The target was UPF0235 protein D6682_06040, from unclassified Zetaproteobacteria.

Target sequence, possibly a single domain of the protein: MIPEGVCDCGSDGLYLRVHAQPGARNPGVRGLHGNAVKVAVREAAEGGKANRAVAQVVAEGLGVTVRDVTVRSGRTARAKRLFIAGDAQLLRRRLLDWLGLREG

Starting nanobody (VHH), numbered sequentially along the chain: QVQLQESGGGLVQPGGSLRLSCAASGSISSINVMGWYRQTPGNQRELVATISSRGGTNYADSLKGRFTISRENAENTVYLQMNSLKPEDTAIYYCKYVEFRRYGDSDIYWGQGTQVTVSS

Computed backbone of the complex, before any changes:
């Protein structure tokens, strides 16, 4: 089961809370941190590189293109809110499967 | 129908390495997630790592970077490179395949498991 507030279904896509970990040796998701998905990226925090890397990790995990992923808030903070364009319920199901949180 | 075949388990000394493989065959979708879970007697299966068909990875935080998941889509095969192995990594490791569906629930398939034993 996914904690409340990790994601929200909108009419045009899925909103997702992310806790970014810049400067990591091995990129990828590291499960949950509170009500956010922990996303490790190699890129440093400055210059927008970490934002692009976070978007790429999420896009790969959900099977969408990086163009569909937007950082809506927290562009200079570790706590970020992303928007993933598409069918929100489908994207939520993919998120659960990718995070290993779906029963069954 | 999807069939999964794990391999690469065995006995290894603490500090050693193993590489697990899981080959998927049958009706393989273009959008899927494969992963590794492990289980000790009397406990529920626990997530180790997943990787999407697009290469997006997720790792259990407890692994602290010791394991790396990868895949070769041409062969529908996922690998788990396990380094710096500890006795607590001893478990049966199961491959899981999840088919992303456009409608309804995803189909889930499990392998038969491969034993990993870490002891001196």
């Amino acid at each position: 089961m996914i904690p409340e507030g990790v994601c929200d279904c909108g009419s045009d896509g899925l909103y997702l809370r992310v806790h970014a970990q810049p400067g990591a040796r091995n990129p990828g998701v590291r499960g949950l941190h509170g009500n956010a998905v922990k996303v490790a990226v190699r890129e440093a925090a400055e210059g927008g590189k970490a934002n692009r890397a976070v978007a790429q990790v999420v896009a790969e995990g959900l099977g969408v293109t990086v163009r569909d992923v937007t950082v809506r808030s927290g562009r200079t903070a570790r706590a970020k809110r992303l928007f993933i364009a598409g069918d929100a319920q489908l994207l939520r199901r993919r998120l659960l499967d990718w995070l290993g949180l779906r029963e069954g | 129908q999807v069939q999964l075949q794990e391999s690469g388990g065995g006995l290894v000394q603490p500090g050693g390495s193993l590489r697990l493989s899981c080959a998927a065959s049958g009706s393989i979708s273009s959008i899927n997630v494969m992963g590794w879970y492990r289980q000790t007697p009397g406990n529920q299966r626990e997530l180790v790592a997943t990787i999407s068909s697009r290469g997006g990875t997720n790792y259990a935080d407890s692994l602290k970077g010791r394991f790396t998941i990868s895949r070769e889509n041409a062969e529908n095969t996922v690998y788990l490179q396990m380094n710096s192995l500890k006795p607590e990594d001893t478990a049966i490791y199961y491959c899981k395949y999840v088919e992303f569906r456009r409608y309804g629930d995803s189909d889930i398939y499990w392998g038969q498991g491969t034993q990993v034993t870490v002891s001196s």

All structures and binding outcomes described here are predictions from modelling, and none was measured.

In the first trial, the binder bearing R54I was predicted to stick to the target far less well than the starting design, which served as the template. In CDR2, R54 had rested against target E60 and hydrogen-bonded to the backbone of target V64. Isoleucine lay against E60 and G63, but its hydrocarbon side chain could not make that bond. It also removed a positive charge beside an acidic residue, and either loss may have contributed. The template kept its arginine.

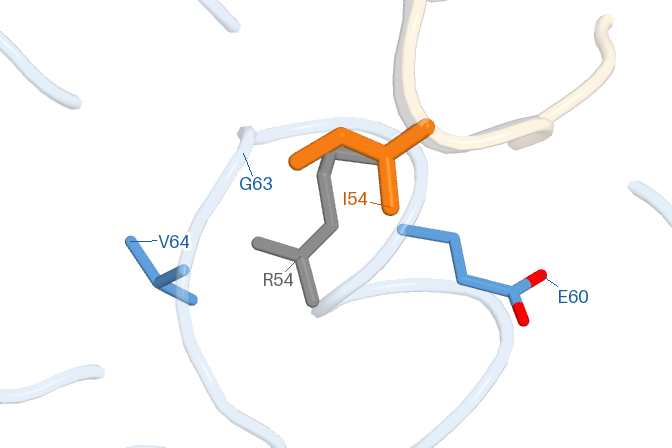
R54I is shown with target E60, G63 and V64, with the old side chain in gray, the new one in orange and the target's residues in blue. Each close-up shows one of several predicted models, with close polar atoms joined by dashes; the description keeps to bonds found in a majority of the models.

The S52Q mutant looked like a step backward in predicted binding. S52, also in CDR2, had hydrogen-bonded to the backbone of target E60 and sat against G61 in the same helix. The longer glutamine reached the backbone of target V57 instead, and the binder shifted. New interactions appeared, including a salt bridge from binder R54 to target E60, but binder T50 and G56 lost their hydrogen bonds to target W98, and binder N58 lost its bond to target G31. The position seemed too tight for a long side chain, and the replacement was dropped.

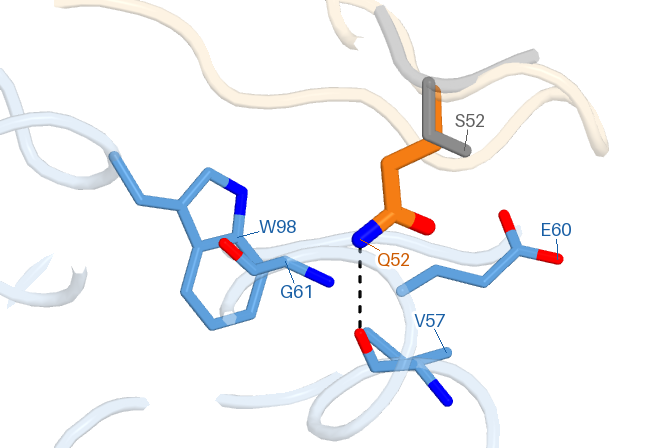
S52Q is shown with target V57, E60, G61 and W98, with the old binder laid onto the new pose.

The paired replacement G56Y/S106G was likely beneficial for binding, relative to the template. In CDR2, G56 had offered only a backbone hydrogen bond to target W98. Tyrosine laid a broad ring against target P27 and the helix residues Q56, V57 and E60, plausibly covering surface that glycine could not. In CDR3, S106 had hydrogen-bonded to target D97, whereas glycine only grazed R94.

The binder also moved: its S52 turned from the backbone of target E60 to the side chain, its framework Q44 bonded to target R102, and its T50 let go of target W98. This trial alone could not apportion the credit between the replacements. The double mutant became the template.

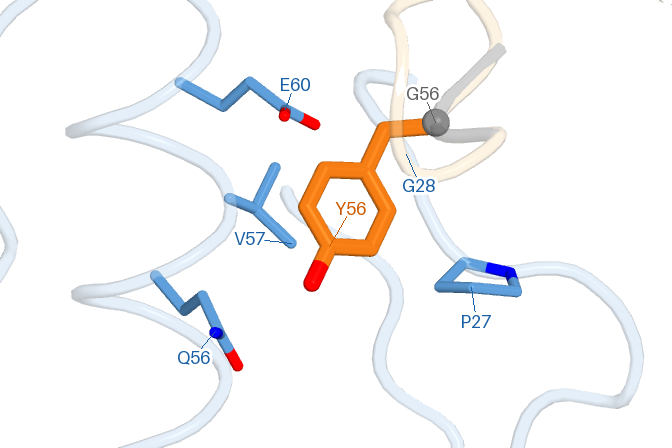
G56Y is shown with target P27, G28, Q56, V57 and E60, with the old binder laid onto the new pose.

Judged against this template, the Y56F/G104S variant had a looser predicted hold on the target. Phenylalanine met the same target residues as tyrosine, and serine at CDR3 position 104 kept the backbone hydrogen bond that glycine had made to target R94. The pair removed a hydroxyl from the ring and some freedom from the loop, but the contacts did not explain the decline. Neither replacement was kept.

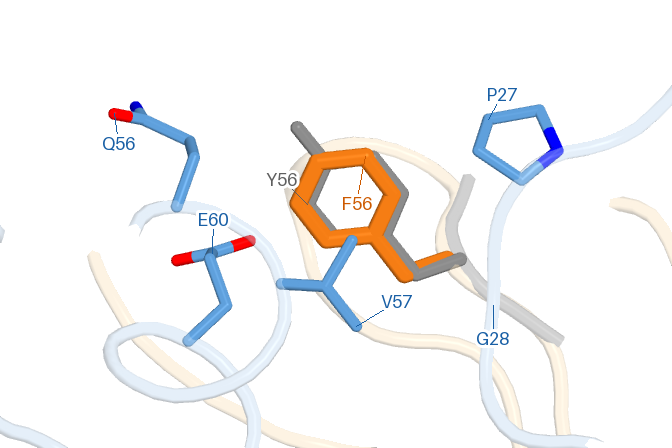
Y56F is shown with target P27, G28, Q56, V57 and E60.

When G106S was made, predicted binding went up. This restored the original serine, though not its hydrogen bond to target D97: like glycine, it merely brushed R94. With no new contact to account for the gain, one possibility was that serine steadied CDR3. The variant became the template. It differed from the start by G56Y alone, so the earlier improvement could now be assigned to the tyrosine.

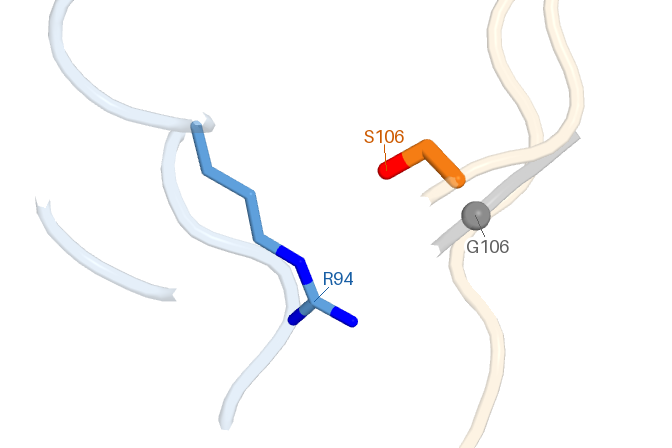
G106S is shown with target R94.

Introducing F100H decreased the binder's predicted affinity. In CDR3, F100 had nestled against target L62, G63 and R94, where the end of one helix lay near another. Histidine kept G63 and R94 but lost L62. Its smaller, more polar ring was presumably a poorer partner for a leucine and the aliphatic stem of an arginine. The template retained phenylalanine.

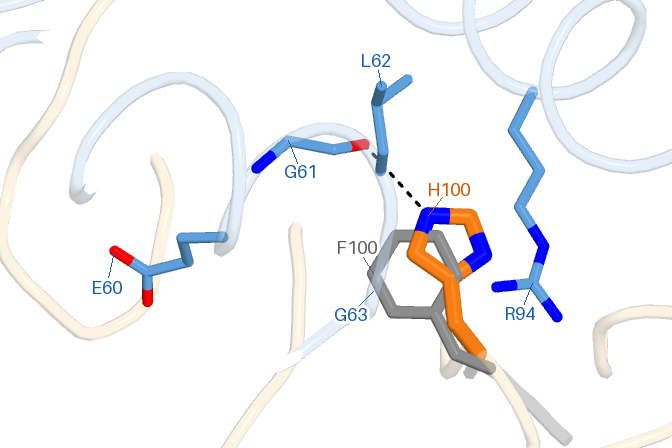
F100H is shown with target E60, G61, L62, G63 and R94.

The binder bearing Y56D/F100V was predicted to stick far less well than the template. The model could not place it on the target with confidence, so no new contacts could be described. Aspartate would have put a negative charge near target E60 in place of a ring that covered P27 and V57, while valine would have had less reach toward L62 and R94. Both were plausible liabilities, but their effects could not be separated. The pair was discarded.

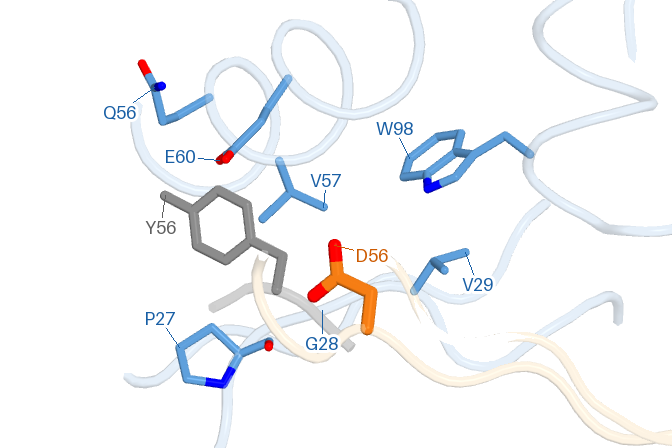
Y56D is shown with target P27, G28, V29, Q56, V57, E60 and W98.

The D105E mutant looked like a wash in predicted binding. In CDR3, D105 had formed a salt bridge with target R93, and glutamate formed it too. The long, flexible arginine could apparently accommodate an extra methylene in its partner. With nothing gained, aspartate stayed in the template.

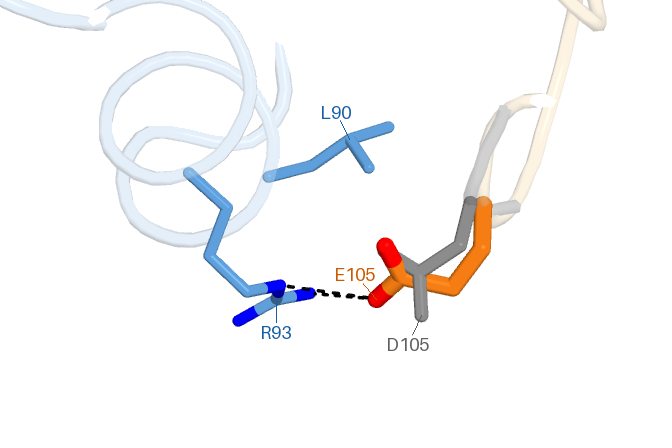
D105E is shown with target L90 and R93.

Relative to the template, F100W was likely very detrimental to binding. Tryptophan kept the contacts of phenylalanine with target L62, G63 and R94, and added a hydrogen bond to the backbone of E60. Elsewhere, however, binder R54 lost the salt bridge it made to E60 in the template. The larger ring may have crowded the site and disturbed the neighboring CDR2, at a cost that the new bond did not repay. It was not adopted.

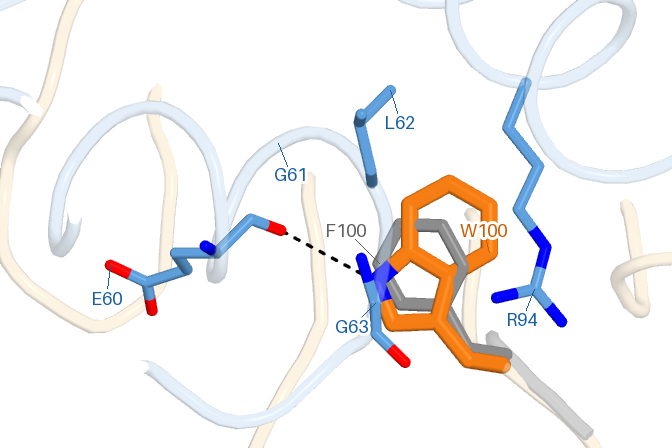
F100W is shown with target E60, G61, L62, G63 and R94.

Judged against the template, the Y59T/F100W variant had a much looser predicted hold. At CDR2 position 59, tyrosine and threonine alike only skimmed target V29. Tryptophan again lay against target L62, G63 and R94, this time without the added hydrogen bond, and the salt bridge between binder R54 and target E60 again disappeared. Since F100W alone had produced a large decline, little could be said of Y59T except that it offered no rescue. The template stood.

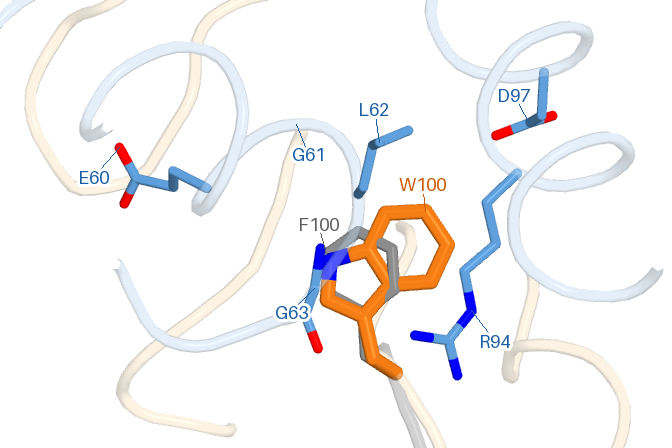
F100W, from the Y59T/F100W variant, is shown with target E60, G61, L62, G63, R94 and D97.

When F100G was made, predicted binding fell sharply. Without a side chain, the position lost target L62 and scarcely reached G63 and R94. Polar interactions appeared elsewhere: binder Y37 bonded to the backbone of target D97, binder R101 to that of target G63, and binder R102 formed a salt bridge with target D68. They evidently did not make up for the missing ring. Taken with histidine and tryptophan, this suggested that the site suited a nonpolar group of about the size of phenylalanine, which was retained.

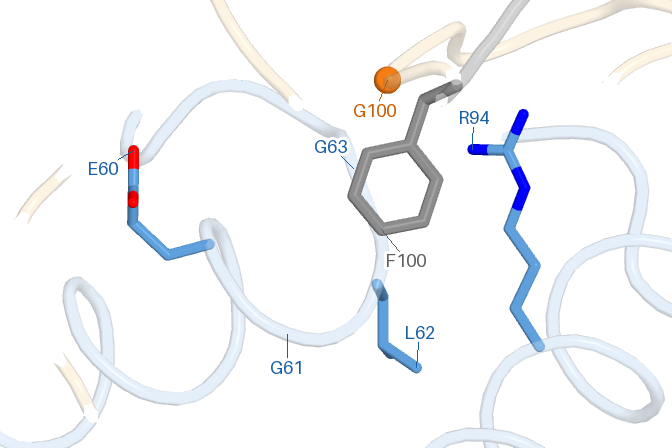
F100G is shown with target E60, G61, L62, G63 and R94.

Introducing D105I decreased predicted affinity. The salt bridge to target R93 vanished, and isoleucine found no lasting contact in its place. Because glutamate had been tolerated, the negative charge seemed to matter more here than the exact length of the side chain. The template kept D105.

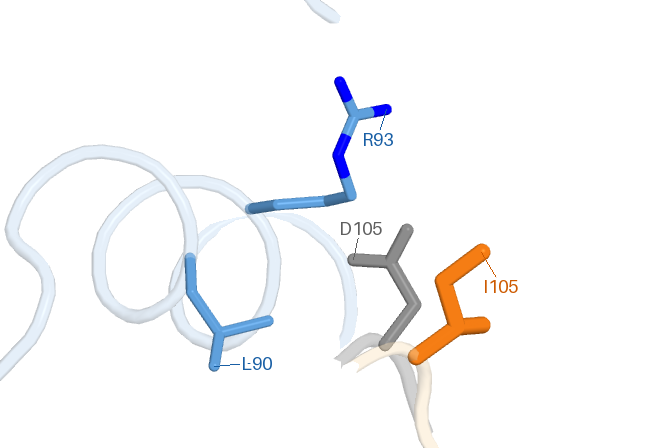
D105I is shown with target L90 and R93.

The binder bearing S52T was predicted to stick to the target better than the template. Both serine and threonine lay against target E60 and hydrogen-bonded to it, so the contacts alone did not explain the gain. Threonine preserves the short reach of the hydroxyl while adding a methyl group, which may have filled a little space or held the hydroxyl in position. That reading also fitted the poorer result with the longer glutamine. S52T joined G56Y in the template.

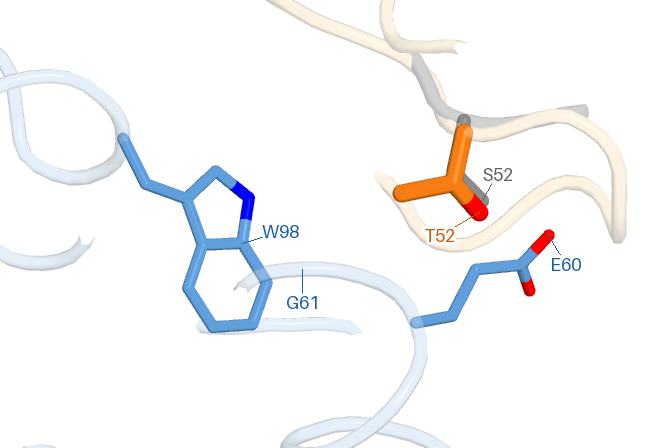
S52T is shown with target E60, G61 and W98.

The Y56F/G104S mutant, made on this updated template, looked like a wash in predicted binding. Phenylalanine kept target P27, V57 and E60 but lost Q56. Binder G104 had only grazed target L90 and R94, whereas serine made a backbone hydrogen bond to R94. A small loss and a small gain may have cancelled, although neither was isolated. The same pair had been unfavorable before G106S and S52T, a reminder that an outcome can depend on the surrounding sequence. The template was unchanged.

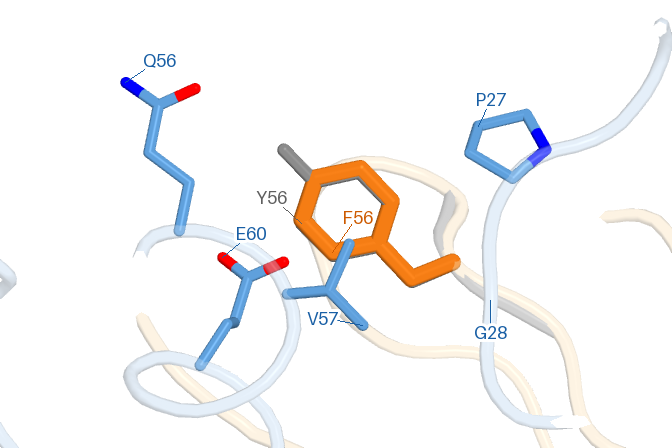
Y56F, made on the template carrying S52T, is shown with target P27, G28, Q56, V57 and E60.

Y56M was likely very detrimental to binding, relative to the template. Methionine touched target P27, G28 and V57 but gave up Q56 and E60. Next door, binder T57 lost its hydrogen bonds to target P27 and R30. New contacts from binder N58, K96 and V98, to target L99, R102 and D97 respectively, did not compensate. Hydrophobicity alone thus appeared insufficient: a flat, rigid ring probably both covered the helix and helped hold T57 against the target's strand. Tyrosine was kept.

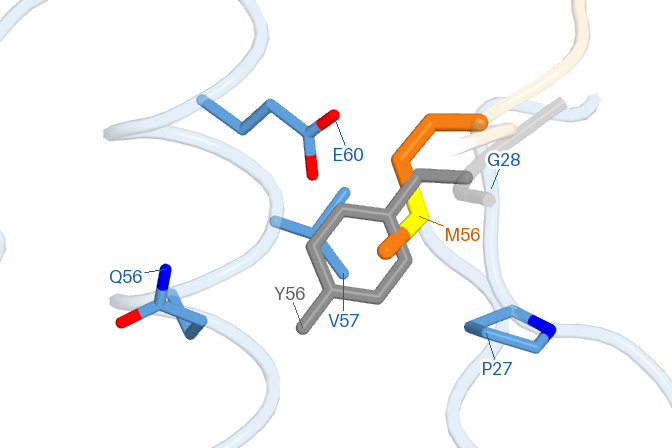
Y56M is shown with target P27, G28, Q56, V57 and E60.

Judged against the template, the Y56V/G104R variant had a much looser predicted hold. Valine reached target V57 and E60 but not P27 or Q56. Binder R54 lost its backbone hydrogen bond to target E60, and binder T57 lost its backbone bonds to target P27 and R30. Arginine at 104, like glycine, made only glancing contact with target L90 and R94, while bringing positive charge to an already basic patch. The resemblance to Y56M pointed toward the missing ring, but G104R could have shared the blame. Neither was carried forward.

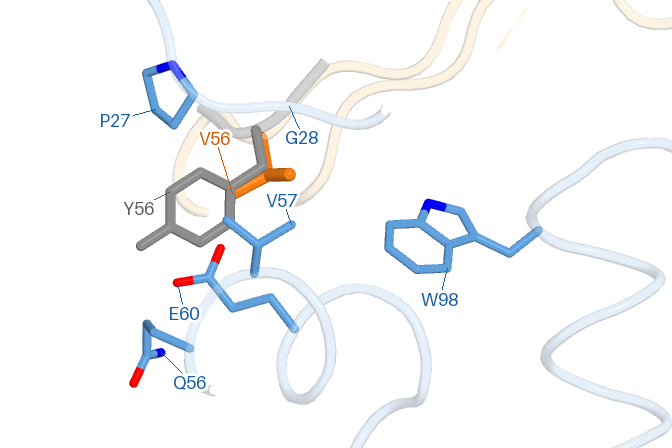
Y56V is shown with target P27, G28, Q56, V57, E60 and W98.

The best design overall was therefore S52T/G56Y, which had a confidently modelled interface and was predicted to bind far better than the start.

Final sequence: QVQLQESGGGLVQPGGSLRLSCAASGSISSINVMGWYRQTPGNQRELVATITSRGYTNYADSLKGRFTISRENAENTVYLQMNSLKPEDTAIYYCKYVEFRRYGDSDIYWGQGTQVTVSS

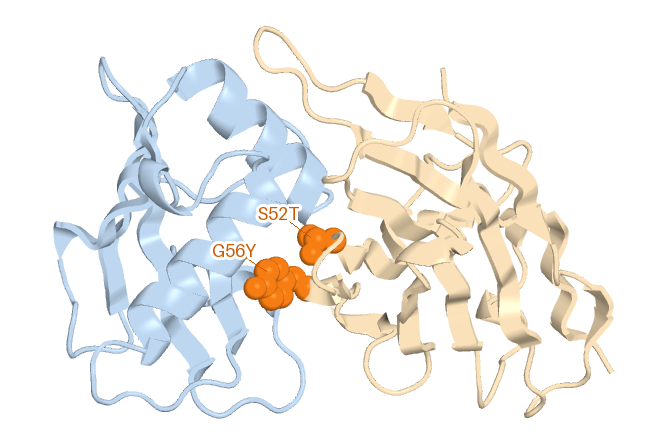
The whole final complex is shown with the target in pale blue, the binder in pale orange and the side chains that differ from the start as orange spheres.

Against this target, the predictions favored a CDR2 fitted around target E60 and the nearby strand. Binder position 56 was best served by an aromatic ring, preferably tyrosine, spanning target P27, Q56, V57 and E60. Position 52 suited a short hydroxyl side chain, especially threonine, and position 54 preferred arginine to isoleucine. Binder T57 and N58, though never varied, tied the loop to target P27, V29, R30 and W98. In CDR3, the predictions favored phenylalanine at 100 against target L62, G63 and R94, either acidic residue at 105 opposite target R93, and serine over glycine at 106. They argued against a long side chain at 52, a non-aromatic one at 56, a larger, smaller or more polar one at 100, and loss of the negative charge at 105.